# Mutating a minibinder against a *Sporolactobacillus* RNA 2',3'-cyclic phosphodiesterase

The target was the RNA 2',3'-cyclic phosphodiesterase of *Sporolactobacillus*.

Target sequence: MSNHYFLGIPVADALRETLNQAARSYLTAADYKRKTDARDYHITLLFLGALASEQRTAIVQAVHQTSTNWTPFTLALSGIDGFGDRRHPRVLFASLKETRGLTGLQAAIAQAVAPLGVRLENRPYHPHITLAKRWVSGDLPMQLPAVHHGLAGKQWTVSAVSLFQVCPDNLPNYQQICLFPFQSEKREYS

Starting binder sequence: MGYDEKLLDKIEKYMGDEPFGEFYDALMEFLKIIEMYKKGKASEEELRKAKEKFYSSGEKALDMMKGYLDEKDFEEFKKLLLEFLDSVK

Structure prediction before any mutation:
């Protein structure tokens, strides 16, 4: 049984191969212990950790209520960046633009679940899409592109939050177990 | 390598991405200083300070994970983490 949950936004299906292709040249140049499978690309909103059944039920209800007050917004891909060492980042990730809707959503979700025993980090929220983690060998360029030619301008509409369960022995590793649609989906597809 | 990779994998499983990332950064910094020391390019004082910083990152991880894990899982995590800290050479 997995003990960990998180709230997040899956990447739109149409952009998974785009991200995978953008990551390949960097993952050819540097080796990483864990390369994110395209089916697992996502943006984390909030780590929840281990949850009792009753706590999870309460969180589901609070997130649902928050989500029904939210309207869809656009997210855009931008470039490639990393956390940690400049040449050997521990996490290689795709960066985002136009994130005001995303950061507002994250704050609203955090506020909604904090009274339910969810421990919140004090660090600023830094939204990203992890491409790989735990550098092993090889060198990345000294400067990673803040605007990447294969990513910049690619965007999608976020219309829901998802609850993920971490399942390390499965593919995909992150299983969507609940979906929380926003106030109204436009008549167009996301 | 200088550390037990299987033990590190188990620790990562308990911690999740954010807490593990800070711990992993401290580990990589410590391993770098160990290599410099072996090459005569770092002092014993520098090695001692790097080890203290790495152990401090382990203490921070314990404090953070106490709130995320039930008692049984936390005691197993603590056992694994302490074993790992002693294993880094």
């Amino acid at each position: 049984m997995s003990n960990h949950y998180f709230l997040g936004i899956p990447v739109a299906d149409a952009l998974r191969e785009t991200l995978n292709q953008a990551a390949r040249s960097y993952l050819t140049a540097a080796d990483y212990k864990r390369k994110t499978d395209a089916r697992d690309y996502h943006i984390t909103l909030l780590f929840l950790g281990a949850l009792a059944s009753e706590q999870r039920t309460a969180i589901v209800q609070a997130v649902h209520q928050t989500s029904t007050n939210w309207t869809p917004f656009t997210l855009a891909l931008s470039g490639i960046d990393g956390f940690g060492d400049r040449r050997h980042p521990r996490v290689l990730f795709a960066s985002l633009k136009e994130t005001r809707g995303l950061t507002g959503l994250q704050a609203a979700i955090a506020q909604a679940v904090a009274p339910l025993g969810v421990r919140l980090e004090n660090r600023p929220y830094h939204p990203h899409i992890t491409l790989a983690k735990r550098w092993v060998s090889g060198d990345l360029p000294m400067q990673l592109p803040a605007v990447h030619h294969g990513l910049a301008g690619k965007q999608w509409t976020v219309s829901a939050v998802s609850l993920f369960q971490v399942c390390p022995d499965n593919l995909p590793n992150y299983q969507q177990i609940c979906l929380f649609p926003f106030q109204s989906e436009k008549r167009e597809y996301s | 390598m200088g550390y037990d990779e299987k033990l590190l994998d188990k620790i990562e499983k308990y911690m999740g991405d954010e807490p593990f990332g800070e711990f992993y950064d401290a580990l990589m910094e410590f391993l770098k200083i160990i290599e410099m020391y072996k090459k005569g390019k770092a002092s014993e004082e520098e090695l001692r300070k790097a080890k203290e910083k790495f152990y401090s990152s382990g203490e921070k991880a314990l404090d953070m994970m106490k709130g995320y894990l039930d008692e049984k899982d936390f005691e197993e995590f603590k056992k694994l983490l302490l074993e790992f800290l002693d294993s880094v050479k």

All structures and effects on binding described here are computed predictions, and none has been tested by experiment.

## E12Q

In the starting design, the first incumbent, E12 on the binder's helix 1 lay against target R34 and formed salt bridges with both R34 and R134. Replacing it with glutamine gave a mutant that ranked worse.

No reliable binding arrangement emerged. Glutamine keeps the approximate shape of glutamate but lacks its charge, which suggests that shape alone was insufficient beside these arginines.

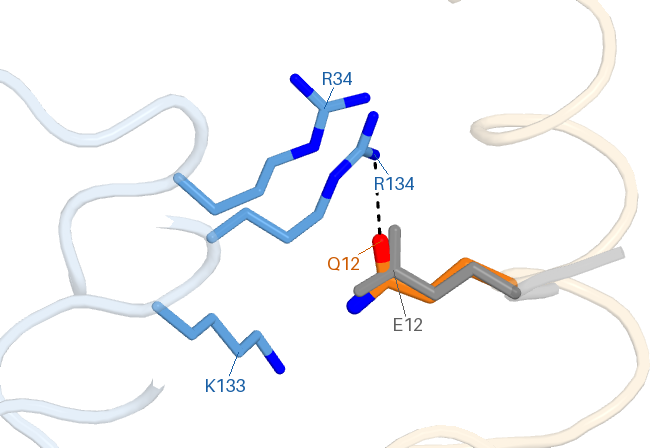
Binder mutation E12Q, with the old side chain in gray, the new one in orange and target residues R34, K133 and R134 in blue. Throughout, dashed lines are the polar contacts of just the one model drawn; the discussion ignores those that don't recur across predictions.

## D25Y/Y68E

Binder D25, on helix 2, rested against target R90 in a salt bridge. Binder Y68, on helix 3, leaned on target R119 and hydrogen-bonded to its backbone. The double mutant scored below the incumbent.

Its placement on the target was uncertain. Losing either the charge pair or the aromatic surface could have been responsible, and their effects could not be separated.

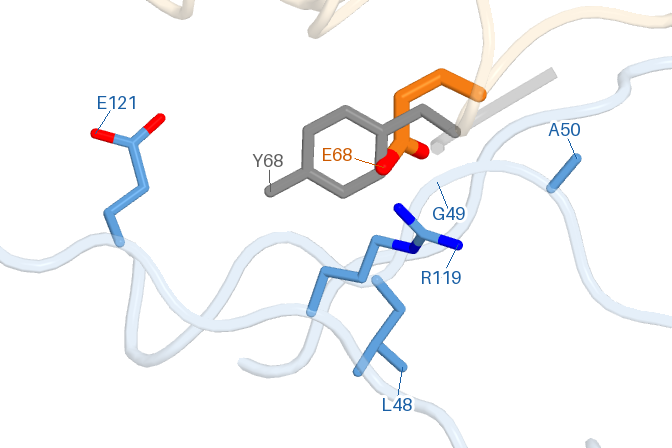
Y68E near target L48, G49, A50, R119 and E121, with the mutant overlaid on the earlier design's pose.

## E12S

Serine was substituted for binder E12, the salt-bridge partner of target R34 and R134. The result was inferior by the score.

Again the complex could not be modeled with confidence. A short, neutral side chain would be expected to supply neither the reach nor the charge of glutamate.

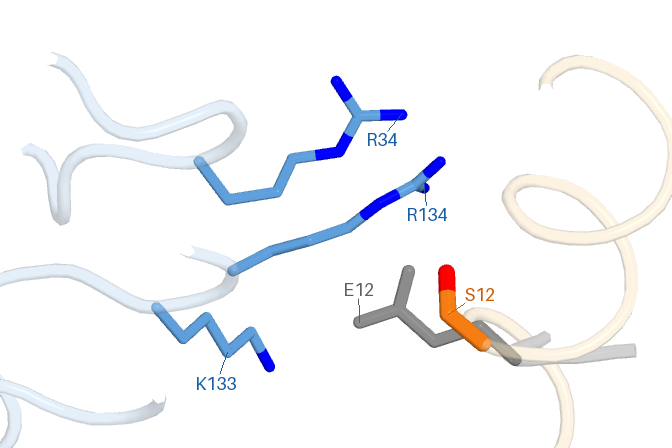
E12S beside target R34, K133 and R134.

## E12R

This mutation reversed the charge of binder E12 where it met target R34 and R134. The mutant ranked worse than the incumbent.

It had no dependable bound structure. An arginine here would give up the salt bridges and probably add repulsion from the target's own arginines.

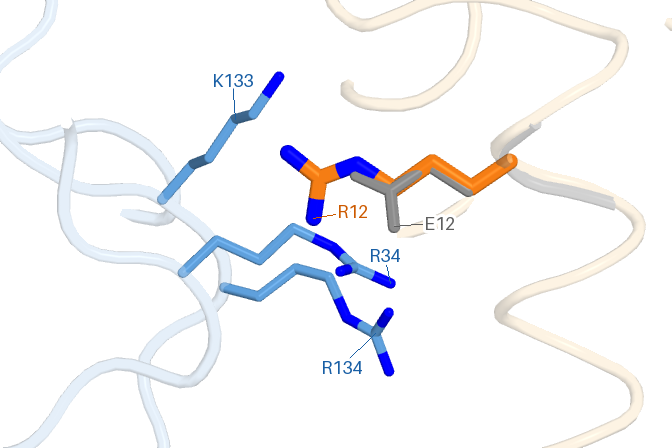
E12R near target R34, K133 and R134, with the mutant overlaid on the earlier design's pose.

## E12K

Lysine, a flexible cation, next took the place of the binder glutamate paired with target R34 and R134. It scored below the incumbent.

The binding mode was again unresolved. Since neutral and positive replacements had all lost ground, the simplest inference was that position 12 needed a negative charge.

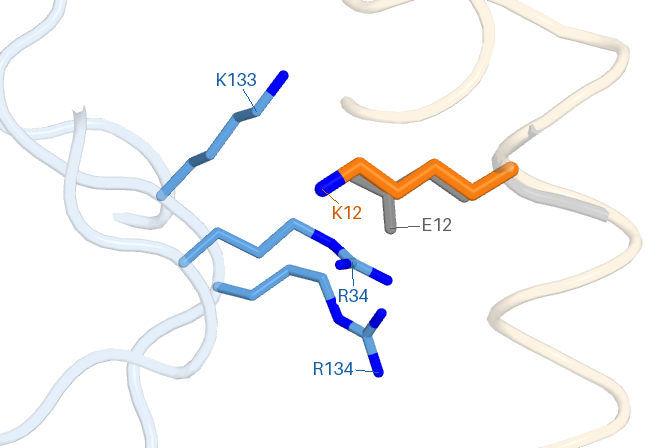
E12K near target R34, K133 and R134, with the mutant overlaid on the earlier design's pose.

## G21Q

G21, on the binder's helix 2, only grazed target R90. With glutamine there, the design ranked about level with the incumbent, which was retained.

The new side chain brushed target R90, V91 and K133. Elsewhere, binder D17 gained a hydrogen bond to target Y174, while binder Y68 lost its hold on target R119. The site apparently had room for glutamine but offered it no firm partner.

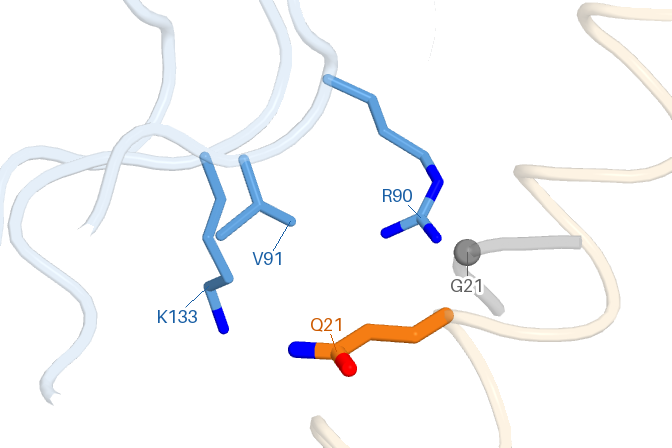
G21Q among target R90, V91 and K133.

## E12Y/G21E

Tyrosine replaced binder E12, the partner of target R34 and R134, and glutamate replaced binder G21, at the fringe of target R90. The combination ranked worse.

No convincing complex was predicted. Removal of the acid at position 12 was a likely cause, given the single mutants, although G21E may have contributed.

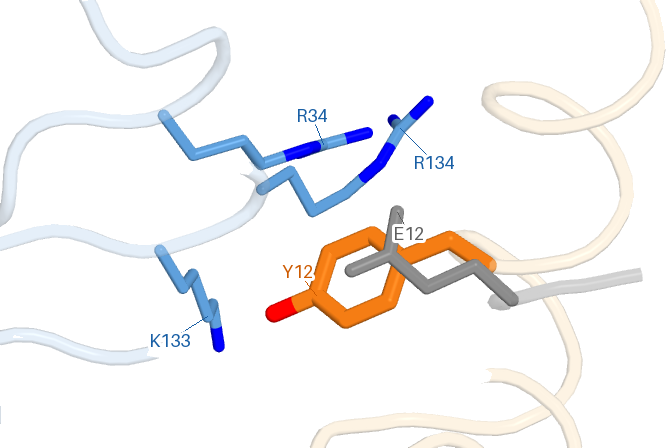
E12Y beside target R34, K133 and R134.

## E12R/Y68F

The charge reversal at binder E12, facing target R34 and R134, was combined with removal of the hydroxyl from binder Y68, which contacted the side chain and backbone of target R119. This pair was inferior by the score.

The mutant's position on the target was poorly defined. E12R had done the same alone, so little could be learned about phenylalanine at position 68.

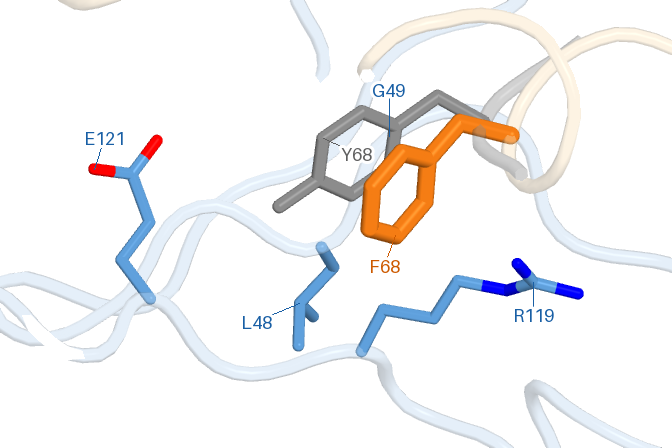
Y68F near target L48, G49, R119 and E121, with the mutant overlaid on the earlier design's pose.

## G16K

G16, in the binder loop between helices 1 and 2, made only glancing contact with target H4. The lysine mutant scored above the starting design and became the incumbent.

K16 lay along target T44 and F47 and hydrogen-bonded to H42 and T44, probably filling space on the target's strands that glycine had left empty. Binder Y14 exchanged its backbone hydrogen bond to target H4 for packing against it, and binder D9 lost a salt bridge to target K33. An unfavorable approach between binder E18 and target E121 also disappeared, which may have helped.

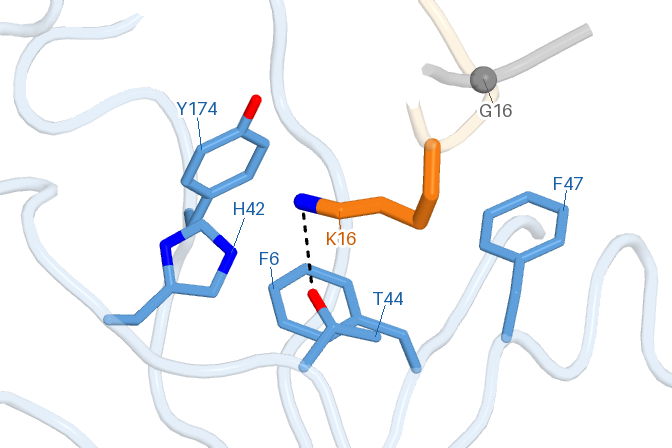
G16K near target F6, H42, T44, F47 and Y174, with the old binder overlaid on the new pose.

## M15N/K16Y

In the same binder loop, M15 rested on target F47, while the new K16 engaged target H42, T44 and F47. Changing them to asparagine and tyrosine produced a design that ranked far better, and both mutations were carried forward.

N15 kept contact with F47, settled against target Y174 and hydrogen-bonded to target K133 and Y174. Y16 packed against target H4 and F47, with hydrogen bonds to H4 and the backbone of target G49. Nearby, binder D17, E18 and P19 gained contacts with target K133, H128 and F47, respectively, though binder E22 lost its salt bridge to target R123.

An amide and a phenol plausibly suited this surface, where aromatic rings are mixed with hydrogen-bonding groups. Neither mutation was tested alone, so the gain belonged to the pair.

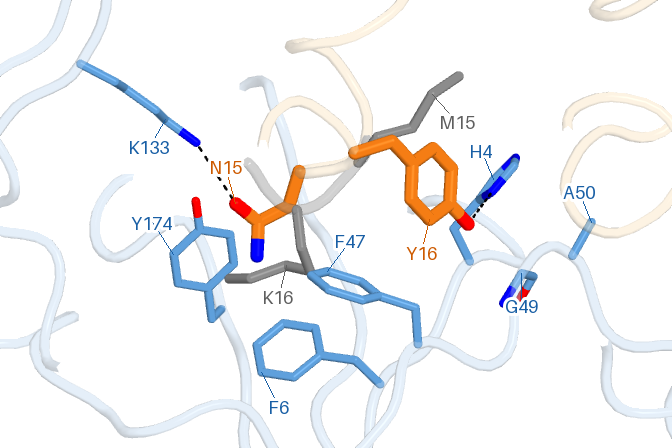
M15N/K16Y among target H4, F6, F47, G49, A50, K133 and Y174.

## D9T/E18W

Binder D9, on helix 1, formed a salt bridge with target R134. Binder E18, in the loop, lay against target H128, hydrogen-bonded to H128 and T130, and made a backbone hydrogen bond with R123. The double mutant scored below the incumbent.

T9 merely skimmed target R34 and R134. W18 kept the backbone bond and spread across target F47, F83, R123 and H126. The added packing may not have repaid the lost polar interactions, but neither mutation could be singled out.

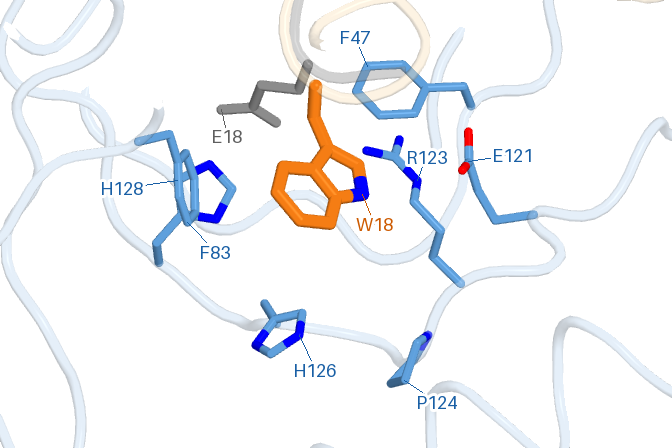
E18W among target F47, F83, E121, R123, P124, H126 and H128.

## M28Y

M28, on the binder's helix 2, had no persistent contact with the target. Tyrosine at this position was far inferior by the score.

Y28 reached target R90 and R134, and binder N15 and D17 gained contacts too. However, binder E12 lost its salt bridge to R134, and binder K13 and Y14 parted from target P168 and S2, respectively. The ring may have crowded the arginines and shifted the binder away from more valuable interactions.

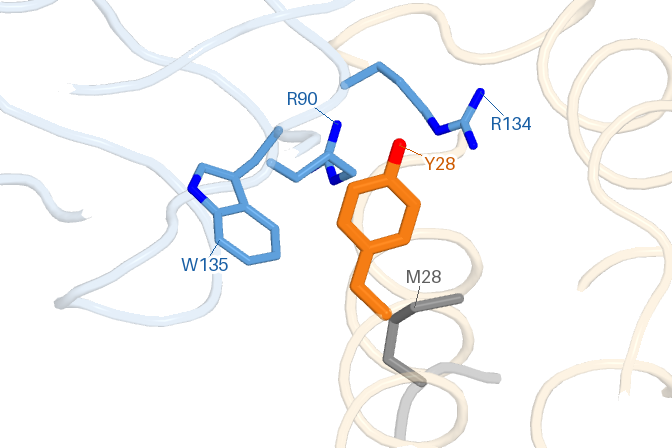
M28Y beside target R90, R134 and W135.

## M64I

Binder M64, on helix 3, lightly touched target R119 and E121. The isoleucine mutant scored about the same as the incumbent and was not adopted.

I64 remained at the edge of R119, and binder Y68 lost its hydrogen bond to that residue's backbone. As with G21Q, the bond's loss brought no evident net cost.

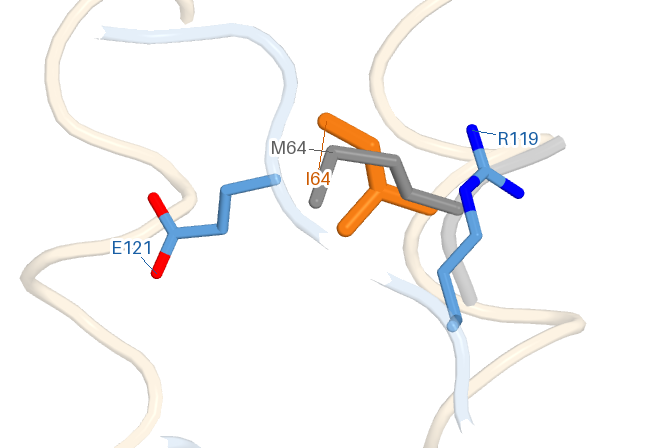
M64I near target R119 and E121.

## L8E

L8, on the binder's helix 1, packed against target R134. Glutamate in its place ranked worse.

E8 did form a salt bridge with R134, and binder G21 gained a backbone hydrogen bond to target R90. With binder D9 and E12 already pairing with R134, another acid may have been worth less than leucine's nonpolar cover for the arginine side chain.

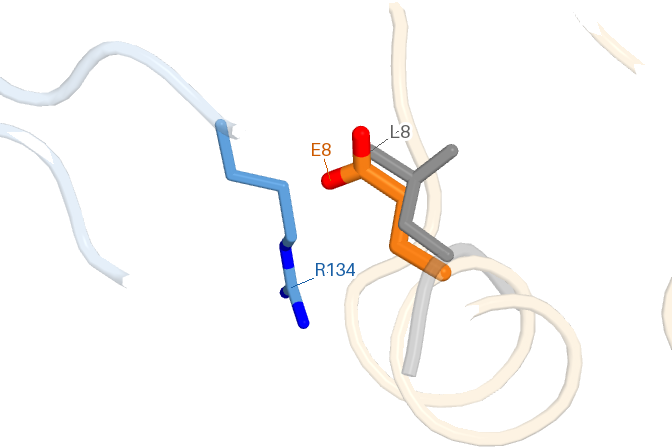
L8E beside target R134.

## D25G/L69K

Binder D25 packed against target R90 and paired with its charge, while binder L69, in the loop after helix 3, grazed target H4 and A50. Together the mutations scored far below the incumbent.

G25 kept only a faint contact with R90, and K69 only brushed target Q55. The binder gained contacts elsewhere, including a salt bridge from its K32 to target D85, but its N15 and E18 lost hydrogen bonds to target K133 and H128, respectively. Removing the acid and putting flexible glycine in a helix could both have hurt, although the share due to L69K was unknown.

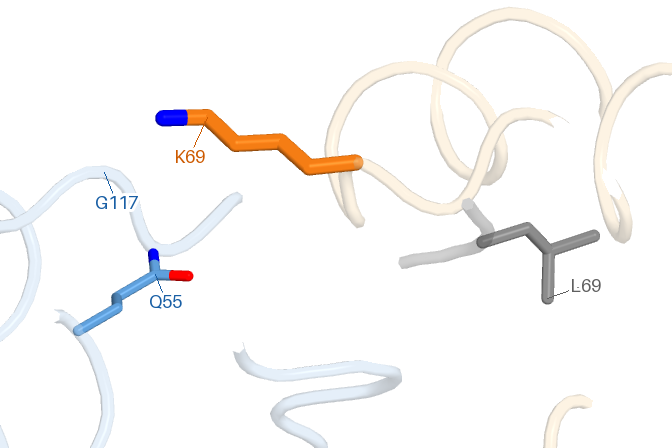
L69K near target Q55 and G117, with the old binder overlaid on the new pose.

## P19V

P19, in the binder's interface loop, sat against target F47 and E121. Valine left the ranking essentially unchanged, and proline was kept.

V19 touched the same residues. Binder Y14 traded target S2 for V166, and binder M64 settled against target R119. A compact nonpolar side chain seemed sufficient at position 19, with or without proline's ring.

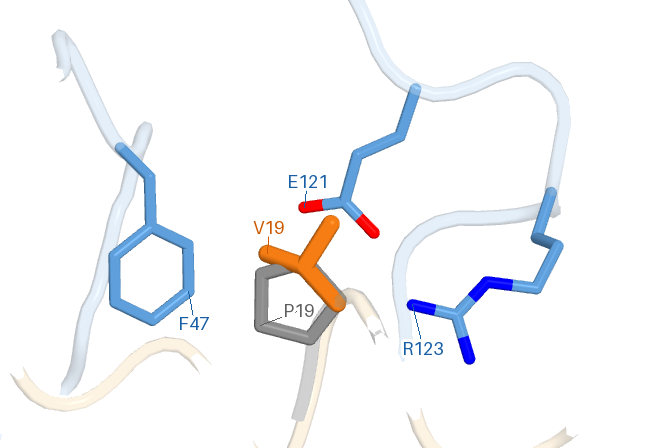
P19V among target F47, E121 and R123.

## D17T

Binder D17, also in that loop, lay against target K133 and formed a salt bridge with it. The threonine mutant was superior by the score and became the incumbent.

T17 preserved the packing without the salt bridge. Binder E18 gained contact with target V91 and gave up its hydrogen bond to target H128. Threonine may have been cheaper to bury than aspartate, or may have shaped the loop more favorably, but the contacts did not settle the reason.

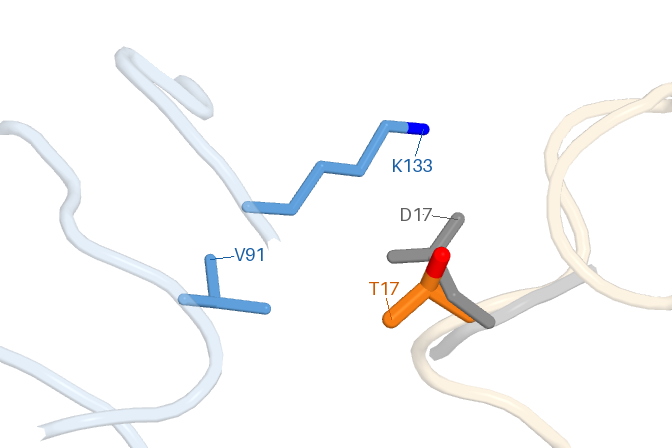
D17T beside target V91 and K133.

## E5W

Binder E5, early in helix 1, made only marginal contact with target R134 in the incumbent. The tryptophan mutant ranked far worse.

No trustworthy bound structure was obtained. Added bulk or lost charge near this basic patch might have mattered, but the glutamate's slight contact did not explain so large a drop.

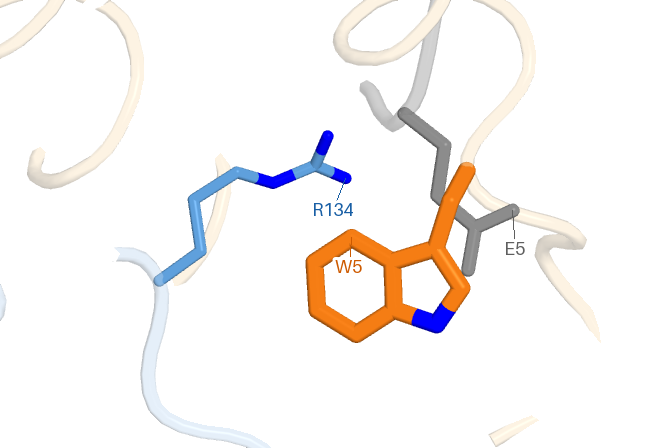
E5W near target R134.

## The final design

The best design carried M15N/G16Y/D17T, with position 16 reached by way of lysine. It ranked far better than the start, and its interface was predicted with confidence.

Final binder sequence: MGYDEKLLDKIEKYNYTEPFGEFYDALMEFLKIIEMYKKGKASEEELRKAKEKFYSSGEKALDMMKGYLDEKDFEEFKKLLLEFLDSVK

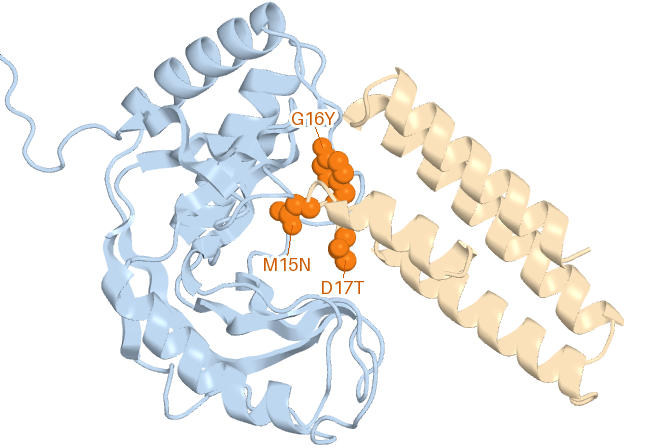
The final complex, with the target in pale blue, the binder in pale orange and the side chains that differ from the start as orange spheres.

## What the predictions favor

The predictions favored acidic binder residues facing the target's arginines. The clearest case was E12, paired with target R34 and R134. Binder D9 shared those partners and D25 paired with target R90, though both were tested only in double mutants. Nonpolar packing complemented the charges: leucine outranked glutamate at binder position 8, and binder Y24, never mutated, lay against R90 and R134.

All the gains came from the binder's loop. There the predictions favored a hydrogen-bonding amide at 15 for target K133 and Y174, together with tyrosine at 16 for target H4 and F47, and threonine over aspartate at 17. Proline or valine served at 19. On helix 3, binder Y68 covered target F47, G49 and R119, although its importance was never isolated.

The changes to avoid were neutral or positive residues at binder position 12, an acid at 8, and large aromatics at 5 or 28. An extra salt bridge or ring contact did not by itself improve predicted binding.